# Substitutions in a nanobody modelled against a DUF2922 domain-containing protein

The target is a DUF2922 domain-containing protein from Syntrophomonadaceae: MAIERTIEMGFNTSLNKNHTIRIAGAKAAATAQEISAVMDTLVTKDVFVGNNGTLNSKKSARLVTRQTDDFDIA

The starting binder is a nanobody, numbered sequentially along its chain: QVQLVESGGGLVQAGDSLRLSCAASGRTSDDPIIGWFRQAPGKERERVASIFVIFGGDDYADSVKGRFTISRDNAKRTLYLQMNTLKPEDTAVYYCAAFADAYHSYWGQGTQVTVSS

Predicted structure:
């Protein structure tokens, strides 16, 4: 059994587009306050730019959990 | 006071690998976000890879996914960037950085990576 957790942080950009930062391998204990504080840092620091422009404001956040159970079929 | 020092840059050919290191000195504190950034001449600085220490996970720019791997060694207080299958467009000055919060960041001076065709 393998469990993978991804935090997805969605932002509005300076070009009126959406950008999502996906953090693979996240621990299960992330709180909304921790996520919101990290997103504030990302919006404030101008070094997180991309083709959709700079991160202008926070839009959404979620934790995606994927569980994989492999069957032995040999 | 935290000092970040990058090393491992150089001139290589397309397809080669390089491993960058970033040594942290000074009083230790686990900053929530640490990572590698790069800036090519005439371009804006861009994120390459980050470790979100507070969450225990990492993130990569689309242009480097599958080719670059970020990692750290807490005992040595060192951040690494393993760069495989280098392309001429990877040519840039590479910086390591740590972000304590929205108002406090620490940057290294950079290491040049040049990839010739």

None of these binders has been made or tested, and all structures and binding effects are predictions.

Step 1. The binder receives isoleucine in place of Gly57, phenylalanine in place of Asp58, arginine in place of Asp59 and tyrosine in place of Phe99. Originally, Gly57 grazes target residues Ile23 to Ala26, Asp58 shares a backbone hydrogen bond with target Ala24, Asp59 rests against target Ile21 and Arg22, and Phe99 meets target Lys45, Val47 and Phe48. When these substitutions are introduced, the predicted complex is far weaker. The variant cannot be placed reliably, so contacts offer no explanation, and the starting design remains the running best.

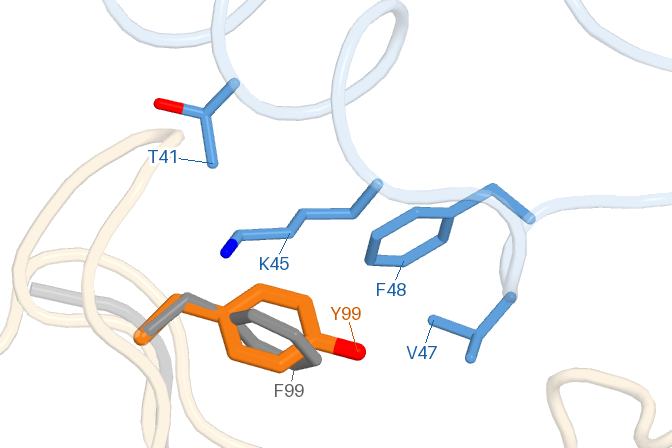
Tyrosine (new, orange) in place of binder Phe99 (old, gray), overlaid on the earlier pose, with target Thr41, Lys45, Val47 and Phe48 (blue). These views use one predicted model apiece and draw its polar contacts as dashes; the description keeps to bonds found in a majority of the models.

Step 2. Proline is placed in CDR3 instead of Ala102, which touches target Thr44 and hydrogen-bonds through its backbone to target Thr41 and Lys45. With proline introduced, predicted affinity holds about steady, and alanine stays. The ring contacts target Asp40, Thr41 and Thr44, and only the Lys45 bond persists. Proline lacks an amide hydrogen, so added packing may offset a lost bond.

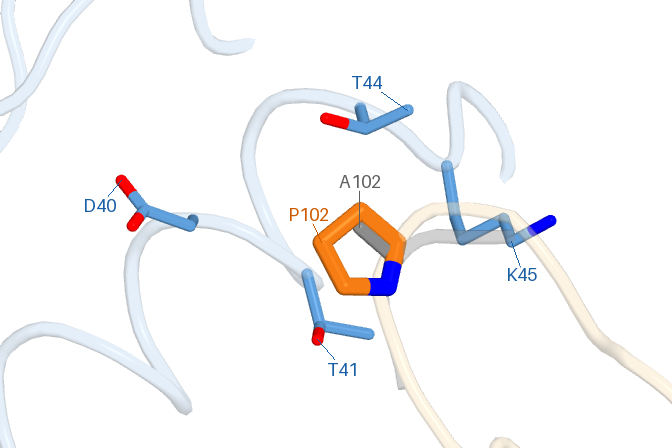
Proline in place of binder Ala102, with target Asp40, Thr41, Thr44 and Lys45.

Step 3. This step puts methionine in place of Ser50, isoleucine in place of Gly57 and leucine in place of both Phe52 and Ala102. Ser50 brushes target Phe48, while Phe52 lies against target Met9, Ile23, Val38 and Leu42. Assuming the binder acquires all four, the complex is expected to be far less stable. No dependable binding geometry emerges to identify a cause, and the set is dropped.

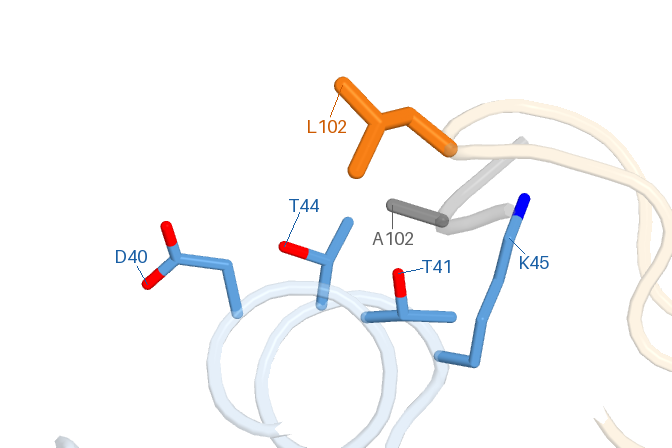
Leucine in place of binder Ala102, with target Asp40, Thr41, Thr44 and Lys45.

Step 4. The binder takes leucine in place of both Phe52 and Phe99, threonine in place of Asp59, and alanine in place of Gly56, which skims target Gly25. These substitutions are predicted to render it far less potent at binding than the running best, and are discarded. Its placement is uncertain; losing two aromatic rings is one possible cause.

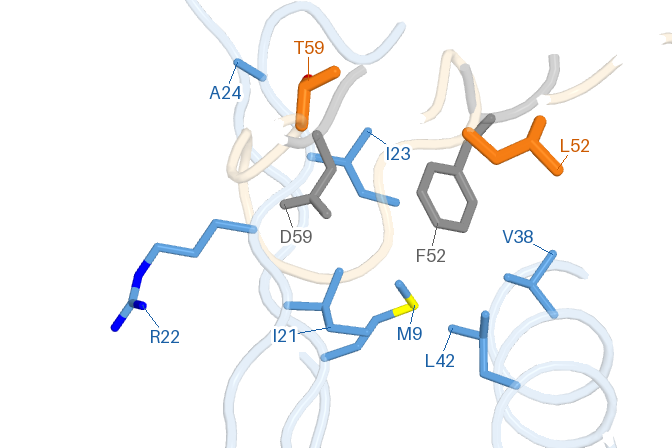
Leucine and threonine in place of binder Phe52 and Asp59, overlaid on the earlier pose, with target Met9, Ile21, Arg22, Ile23 and Val38.

Step 5. Leucine is tried in place of Phe55, a CDR2 residue that contacts target Ile7, Ile23, Ala30, Glu34, Ile35 and Val38 and bonds to the backbone of target Lys27. Relative to the running best, leucine seems to favor complex formation in the model, and it is carried forward. It gives up target Ile23 and Ala30 but keeps the other contacts and the bond. A smaller aliphatic side chain may fit more comfortably between the target's helix and strands.

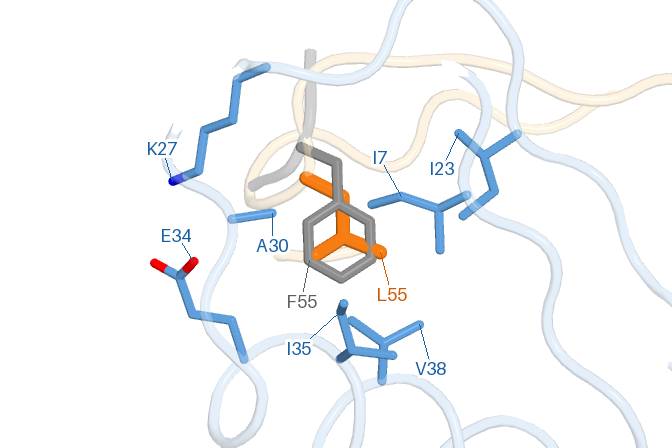
Leucine in place of binder Phe55, with target Ile7, Lys27, Glu34, Ile35 and Val38.

Step 6. The substitutions are isoleucine in place of Phe52, threonine in place of Leu55, tryptophan in place of Asp59 and arginine in place of Ser105. Phe52 and Leu55 share target Val38, Asp59 meets target Arg22, and Ser105 just reaches target Lys45. When all four are introduced, the modelled complex is much weaker, and none is kept. The new contacts are unresolved, although poorer coverage of the hydrophobic surface could contribute.

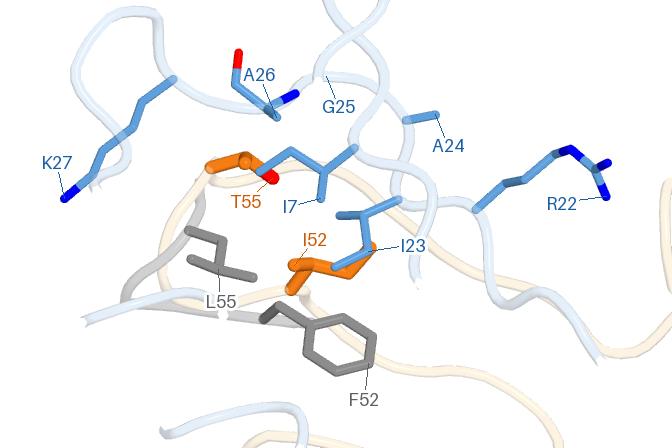
Threonine and isoleucine in place of binder Leu55 and Phe52, overlaid on the earlier pose, with target Ile7 and Arg22 to Lys27.

Step 7. Threonine alone goes in place of Gly57, which lies lightly along target Ile23 to Ala26. With threonine introduced, predicted affinity falls sharply, and glycine stays. No reliable complex is obtained. This position may lack room for a side chain or need backbone angles that glycine adopts most easily; either could also account for the results with isoleucine in steps 1 and 3.

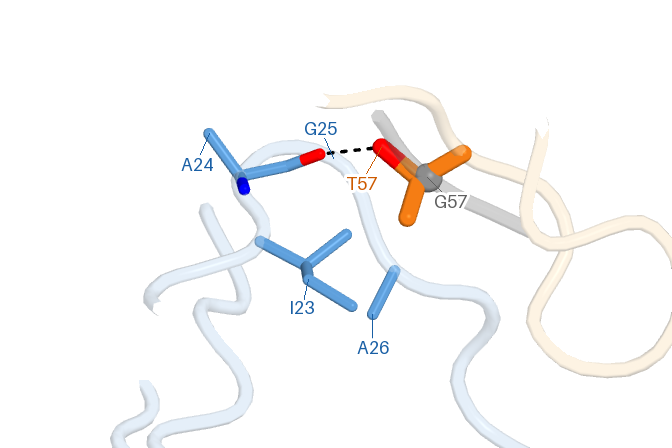
Threonine in place of binder Gly57, with target Ile23, Ala24, Gly25 and Ala26.

Step 8. The binder receives tyrosine in place of Phe52, valine in place of Ile54, threonine in place of Asp58 and proline in place of Ala102. Phe52 covers the patch around target Met9, Ile54 touches target Glu34, and the backbones of Ile54, Asp58 and Ala102 bond to target Lys27, Ala24 and Lys45, respectively. Assuming the binder acquires these substitutions, the complex is expected to be more stable, and all four join the running best. Those bonds persist, Tyr52 keeps the patch except target Leu42, and Pro102 adds packing against target Asp40 and Thr41. Binder Glu44, Arg47 and Phe99 gain target Phe48, Val47 and Thr41, respectively, while binder Phe37 and Phe99 leave target Val47. The interface may have settled differently, but no single substitution can be credited.

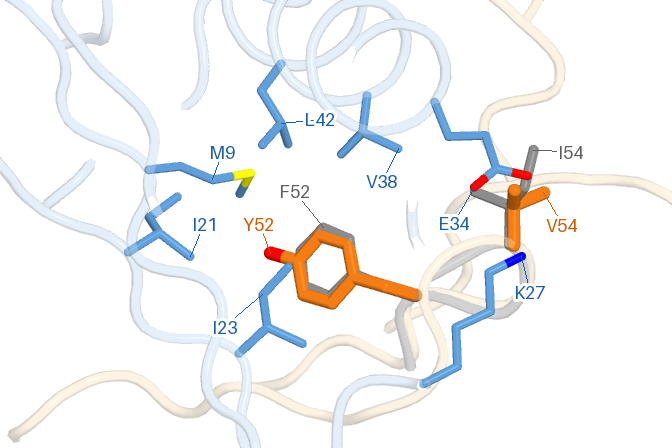
Tyrosine and valine in place of binder Phe52 and Ile54, with target Met9, Ile23, Lys27, Glu34 and Val38.

Step 9. This step puts isoleucine in place of Leu55, aspartate in place of Thr58, histidine in place of Asp59 and leucine in place of Pro102. The outgoing residues' target partners include Ile35, Ala24, Ile21 and Thr44, respectively. The set is predicted to render the binder less potent at binding than the running best, and is not retained. Ile55 adds target Ala30 and His59 adds target Arg22, whereas Leu102 loses target Thr41 and Thr44. That loss, or isoleucine's different branching, might outweigh the additions.

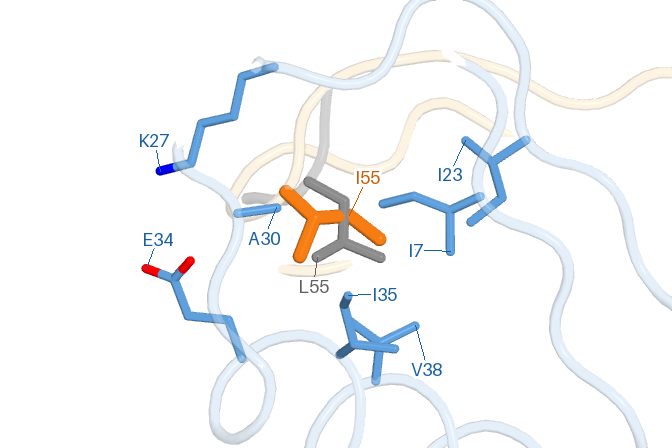
Isoleucine in place of binder Leu55, with target Ile7, Ala30, Glu34, Ile35 and Val38.

Step 10. Asparagine goes in place of Gly57, beside target Gly25, and alanine in place of Pro102, which contacts target Asp40, Thr41 and Thr44. Relative to the running best, the pair seems to strongly disfavor complex formation in the model, and is dropped. The binding geometry is undetermined, but steps 2 and 7 direct suspicion toward the loss of glycine.

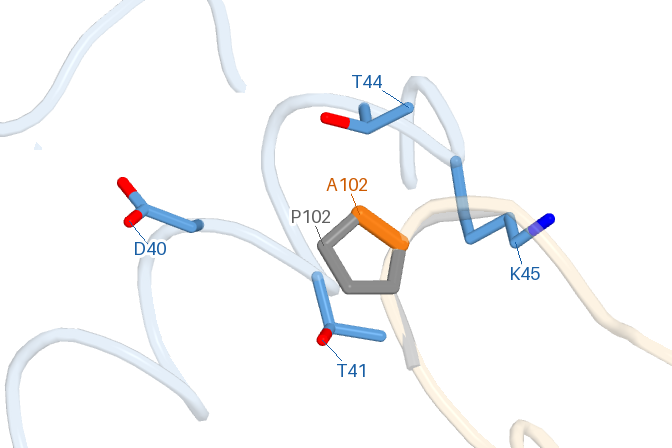
Alanine in place of binder Pro102, with target Asp40, Thr41, Thr44 and Lys45.

Step 11. The binder takes glutamate in place of Asp59, which touches target Ile21, and threonine in place of Ser105, which contacts and hydrogen-bonds to target Lys45. When both are introduced, the predicted complex is about as tight as before, and the running best stands. Glu59 also reaches target Arg22, Thr105 preserves serine's interactions, and a few contacts shift elsewhere. Both substitutions conserve side-chain chemistry, which probably explains the tolerance.

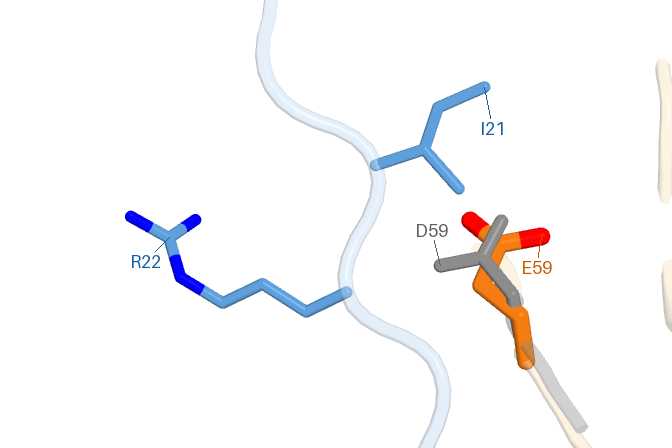
Glutamate in place of binder Asp59, with target Ile21 and Arg22.

Step 12. Leucine is tried in place of Tyr52, whose ring sits against target Met9, Ile23 and Val38. With leucine introduced, computed affinity falls steeply, and tyrosine stays. Leu52 retains target Ile23 and Val38 but no longer reaches Met9. Hydrophobicity alone therefore appears insufficient: this patch probably needs the reach and flat face of an aromatic ring, consistent with steps 3, 4 and 6.

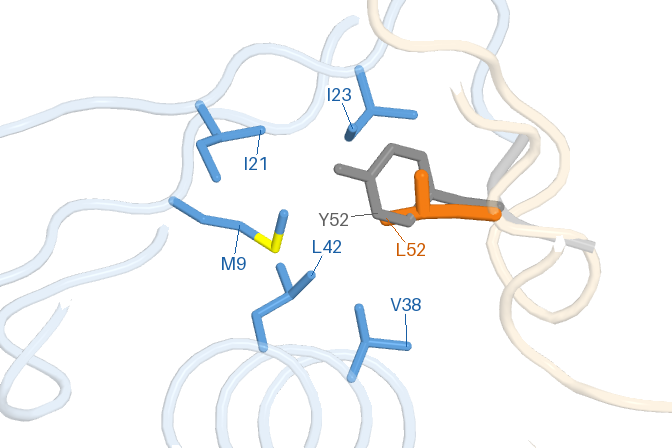
Leucine in place of binder Tyr52, with target Met9, Ile21, Ile23, Val38 and Leu42.

Step 13. Threonine goes in place of Tyr52, on that same patch, and arginine in place of Asp59, next to target Ile21. Assuming the binder acquires both, the complex is expected to be far less stable, so neither is kept. The model yields no trustworthy contacts. Removing the ring is a likely cause, and a positive charge near target Arg22 could add repulsion.

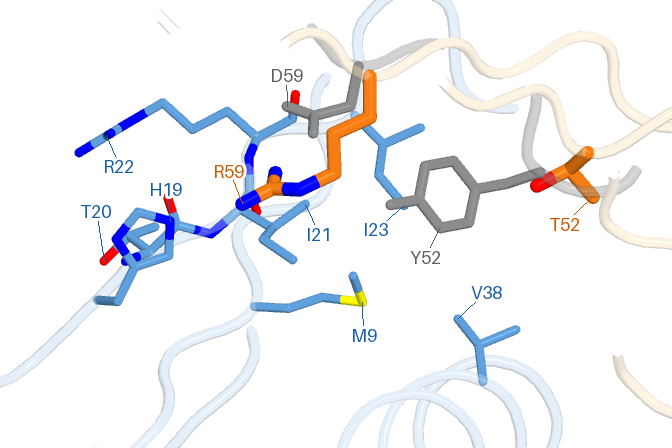
Arginine and threonine in place of binder Asp59 and Tyr52, overlaid on the earlier pose, with target Met9, Ile21, Arg22, Ile23 and Val38.

Step 14. Alanine alone goes in place of Pro102, which lies along the target helix at Asp40, Thr41 and Thr44. It is predicted to leave the binder about as potent at binding as the running best, which keeps proline. Ala102 holds target Thr44 and bonds through its backbone to target Thr41 and Lys45, apparently reversing the trade in step 2. This points to Asn57 as the cause of the decline in step 10.

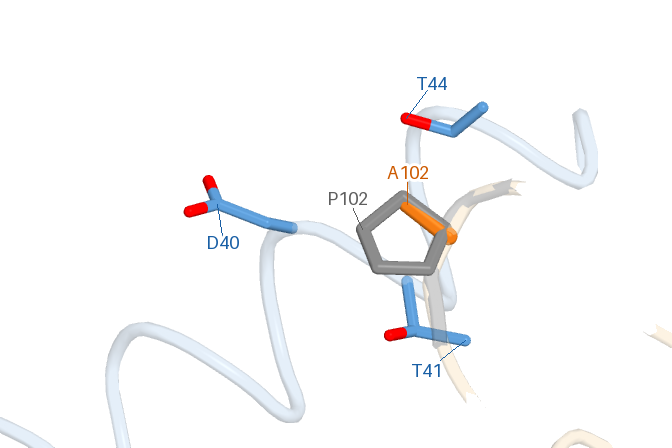
Alanine in place of binder Pro102, with target Asp40, Thr41 and Thr44.

Step 15. The substitutions are serine in place of Tyr52, glutamate in place of Asp59, glycine in place of Asp101 and asparagine in place of Ser105. Asp101 only grazes target Thr41 and Lys45; the others sit as in steps 11 and 12. Relative to the running best, the set seems to greatly disfavor modelled complex formation, and is discarded. Ser52 scarcely reaches target Ile23 and Val38, Asn105 lacks the bond to target Lys45, Gly101 stays peripheral, and Glu59 spans target Ile21 to Ile23. The uncovered hydrophobic patch is a plausible cause, though not isolated here.

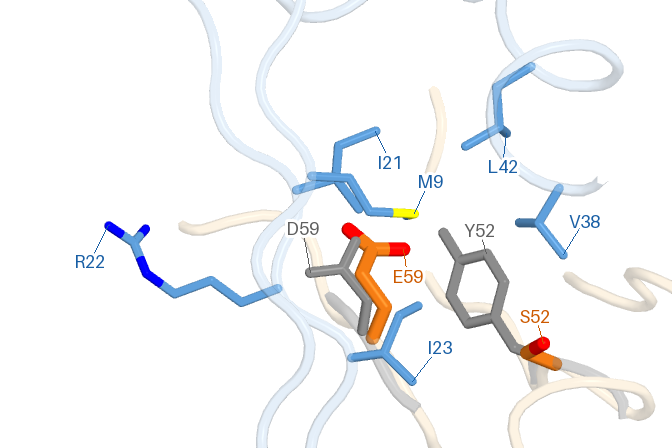
Glutamate and serine in place of binder Asp59 and Tyr52, with target Met9, Ile21, Arg22, Ile23 and Val38.

Step 16. CDR1 receives leucine in place of Asp31 and isoleucine in place of Pro32, two residues without persistent target contact. When these are introduced, the predicted complex is tighter, and both are carried forward. Ile32 now meets target Val38, while Leu31 still has no lasting partner. Wider hydrophobic coverage of the target helix may be responsible, but an effect of either substitution on loop shape cannot be excluded.

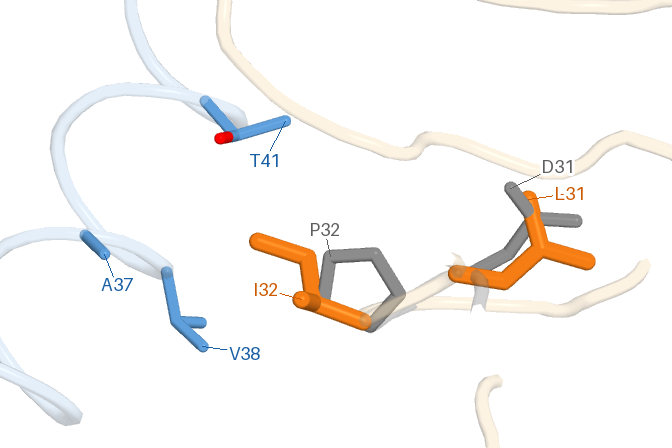
Isoleucine and leucine in place of binder Pro32 and Asp31, with target Ala37, Val38 and Thr41.

Step 17. The binder takes serine in place of both Tyr52 and Pro102, aspartate in place of Val54 and arginine in place of Gly56. Val54 touches target Glu34, and Gly56 skims target Ile23 and Gly25 to Lys27. With these introduced, predicted affinity falls sharply, and the running best stands. Both serines make only marginal contact, and Asp54 leaves target Glu34, possibly through charge repulsion. Arg56 meets target Lys27, but binder Gly57 loses its backbone bond to target Gly25. These losses may together outweigh new framework contacts with target Ile21 and Phe48.

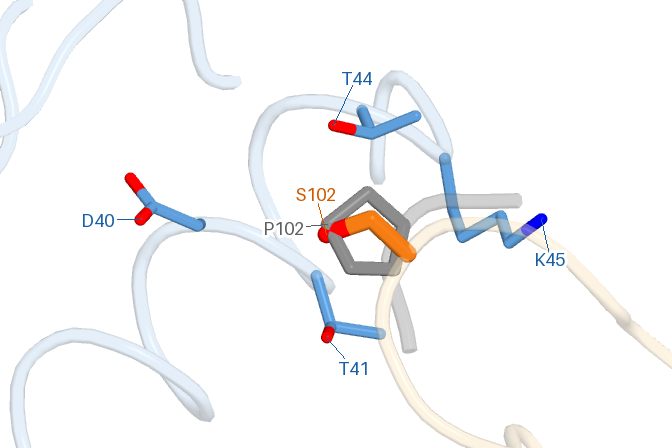
Serine in place of binder Pro102, with target Asp40, Thr41, Thr44 and Lys45.

Step 18. Threonine goes in place of both Val54, which contacts target Glu34, and His104, which brushes target Lys45. Assuming the binder acquires both, the complex is expected to be about as stable as before, and neither is adopted. Thr54 loses target Glu34 but keeps the backbone bond to target Lys27, Thr104 stays marginal, and binder Tyr103 gains target Thr44. These small changes may cancel.

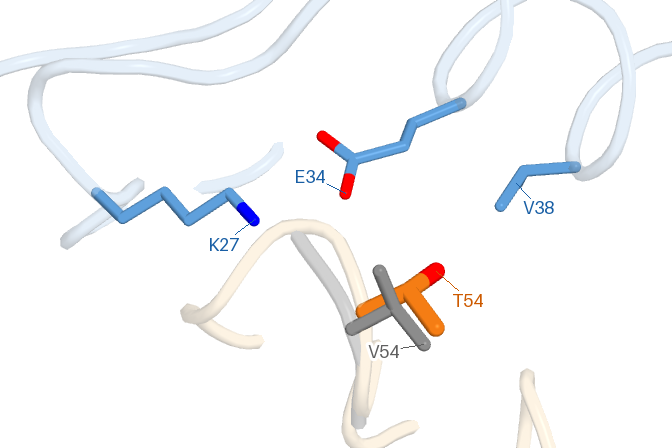
Threonine in place of binder Val54, with target Lys27, Glu34 and Val38.

The overall best design comes from step 16 and is predicted to bind far better than the start, with a confidently modelled interface. It carries the new residues Leu31, Ile32, Tyr52, Val54, Leu55, Thr58 and Pro102.

Its sequence is: QVQLVESGGGLVQAGDSLRLSCAASGRTSDLIIIGWFRQAPGKERERVASIYVVLGGTDYADSVKGRFTISRDNAKRTLYLQMNTLKPEDTAVYYCAAFADPYHSYWGQGTQVTVSS

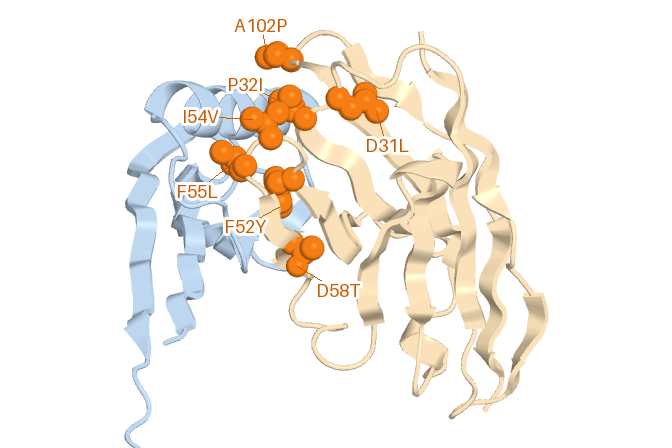
The whole final complex, with the target pale blue, the binder pale orange and side chains that differ from the start as orange spheres.

The predictions favor a binder whose CDR2 covers the hydrophobic surface between the target's helix and strands. Binder position 52 calls for an aromatic ring, tyrosine or phenylalanine, against target Met9, Ile23 and Val38. Position 55 favors leucine over phenylalanine against target Ile7, Ile35 and Val38. Position 57 favors glycine, within a stretch where binder residues 54, 55, 57 and 58 hydrogen-bond through their backbones to target Ala24, Gly25 and Lys27.

Around this core, binder Ile32 and Ile33 cover target Val38, although the predicted benefit of Ile32 is seen only together with Leu31. Binder Phe99 and Pro102 lie against the target helix near Thr41 and Lys45, and framework Glu44 and Arg47 meet target Phe48 and Val47. The models tolerate alanine or proline at binder position 102 and, in the pairs tried, threonine at 54, 104 and 105 and glutamate at 59.

The predictions most clearly disfavor a nonaromatic residue at binder position 52 and a side chain at 57. Aspartate at 54, arginine at 56, 59 or 105, and replacements for Phe99 also warrant caution, but each appears only alongside a change at 52 or 57, so its own cost is unknown.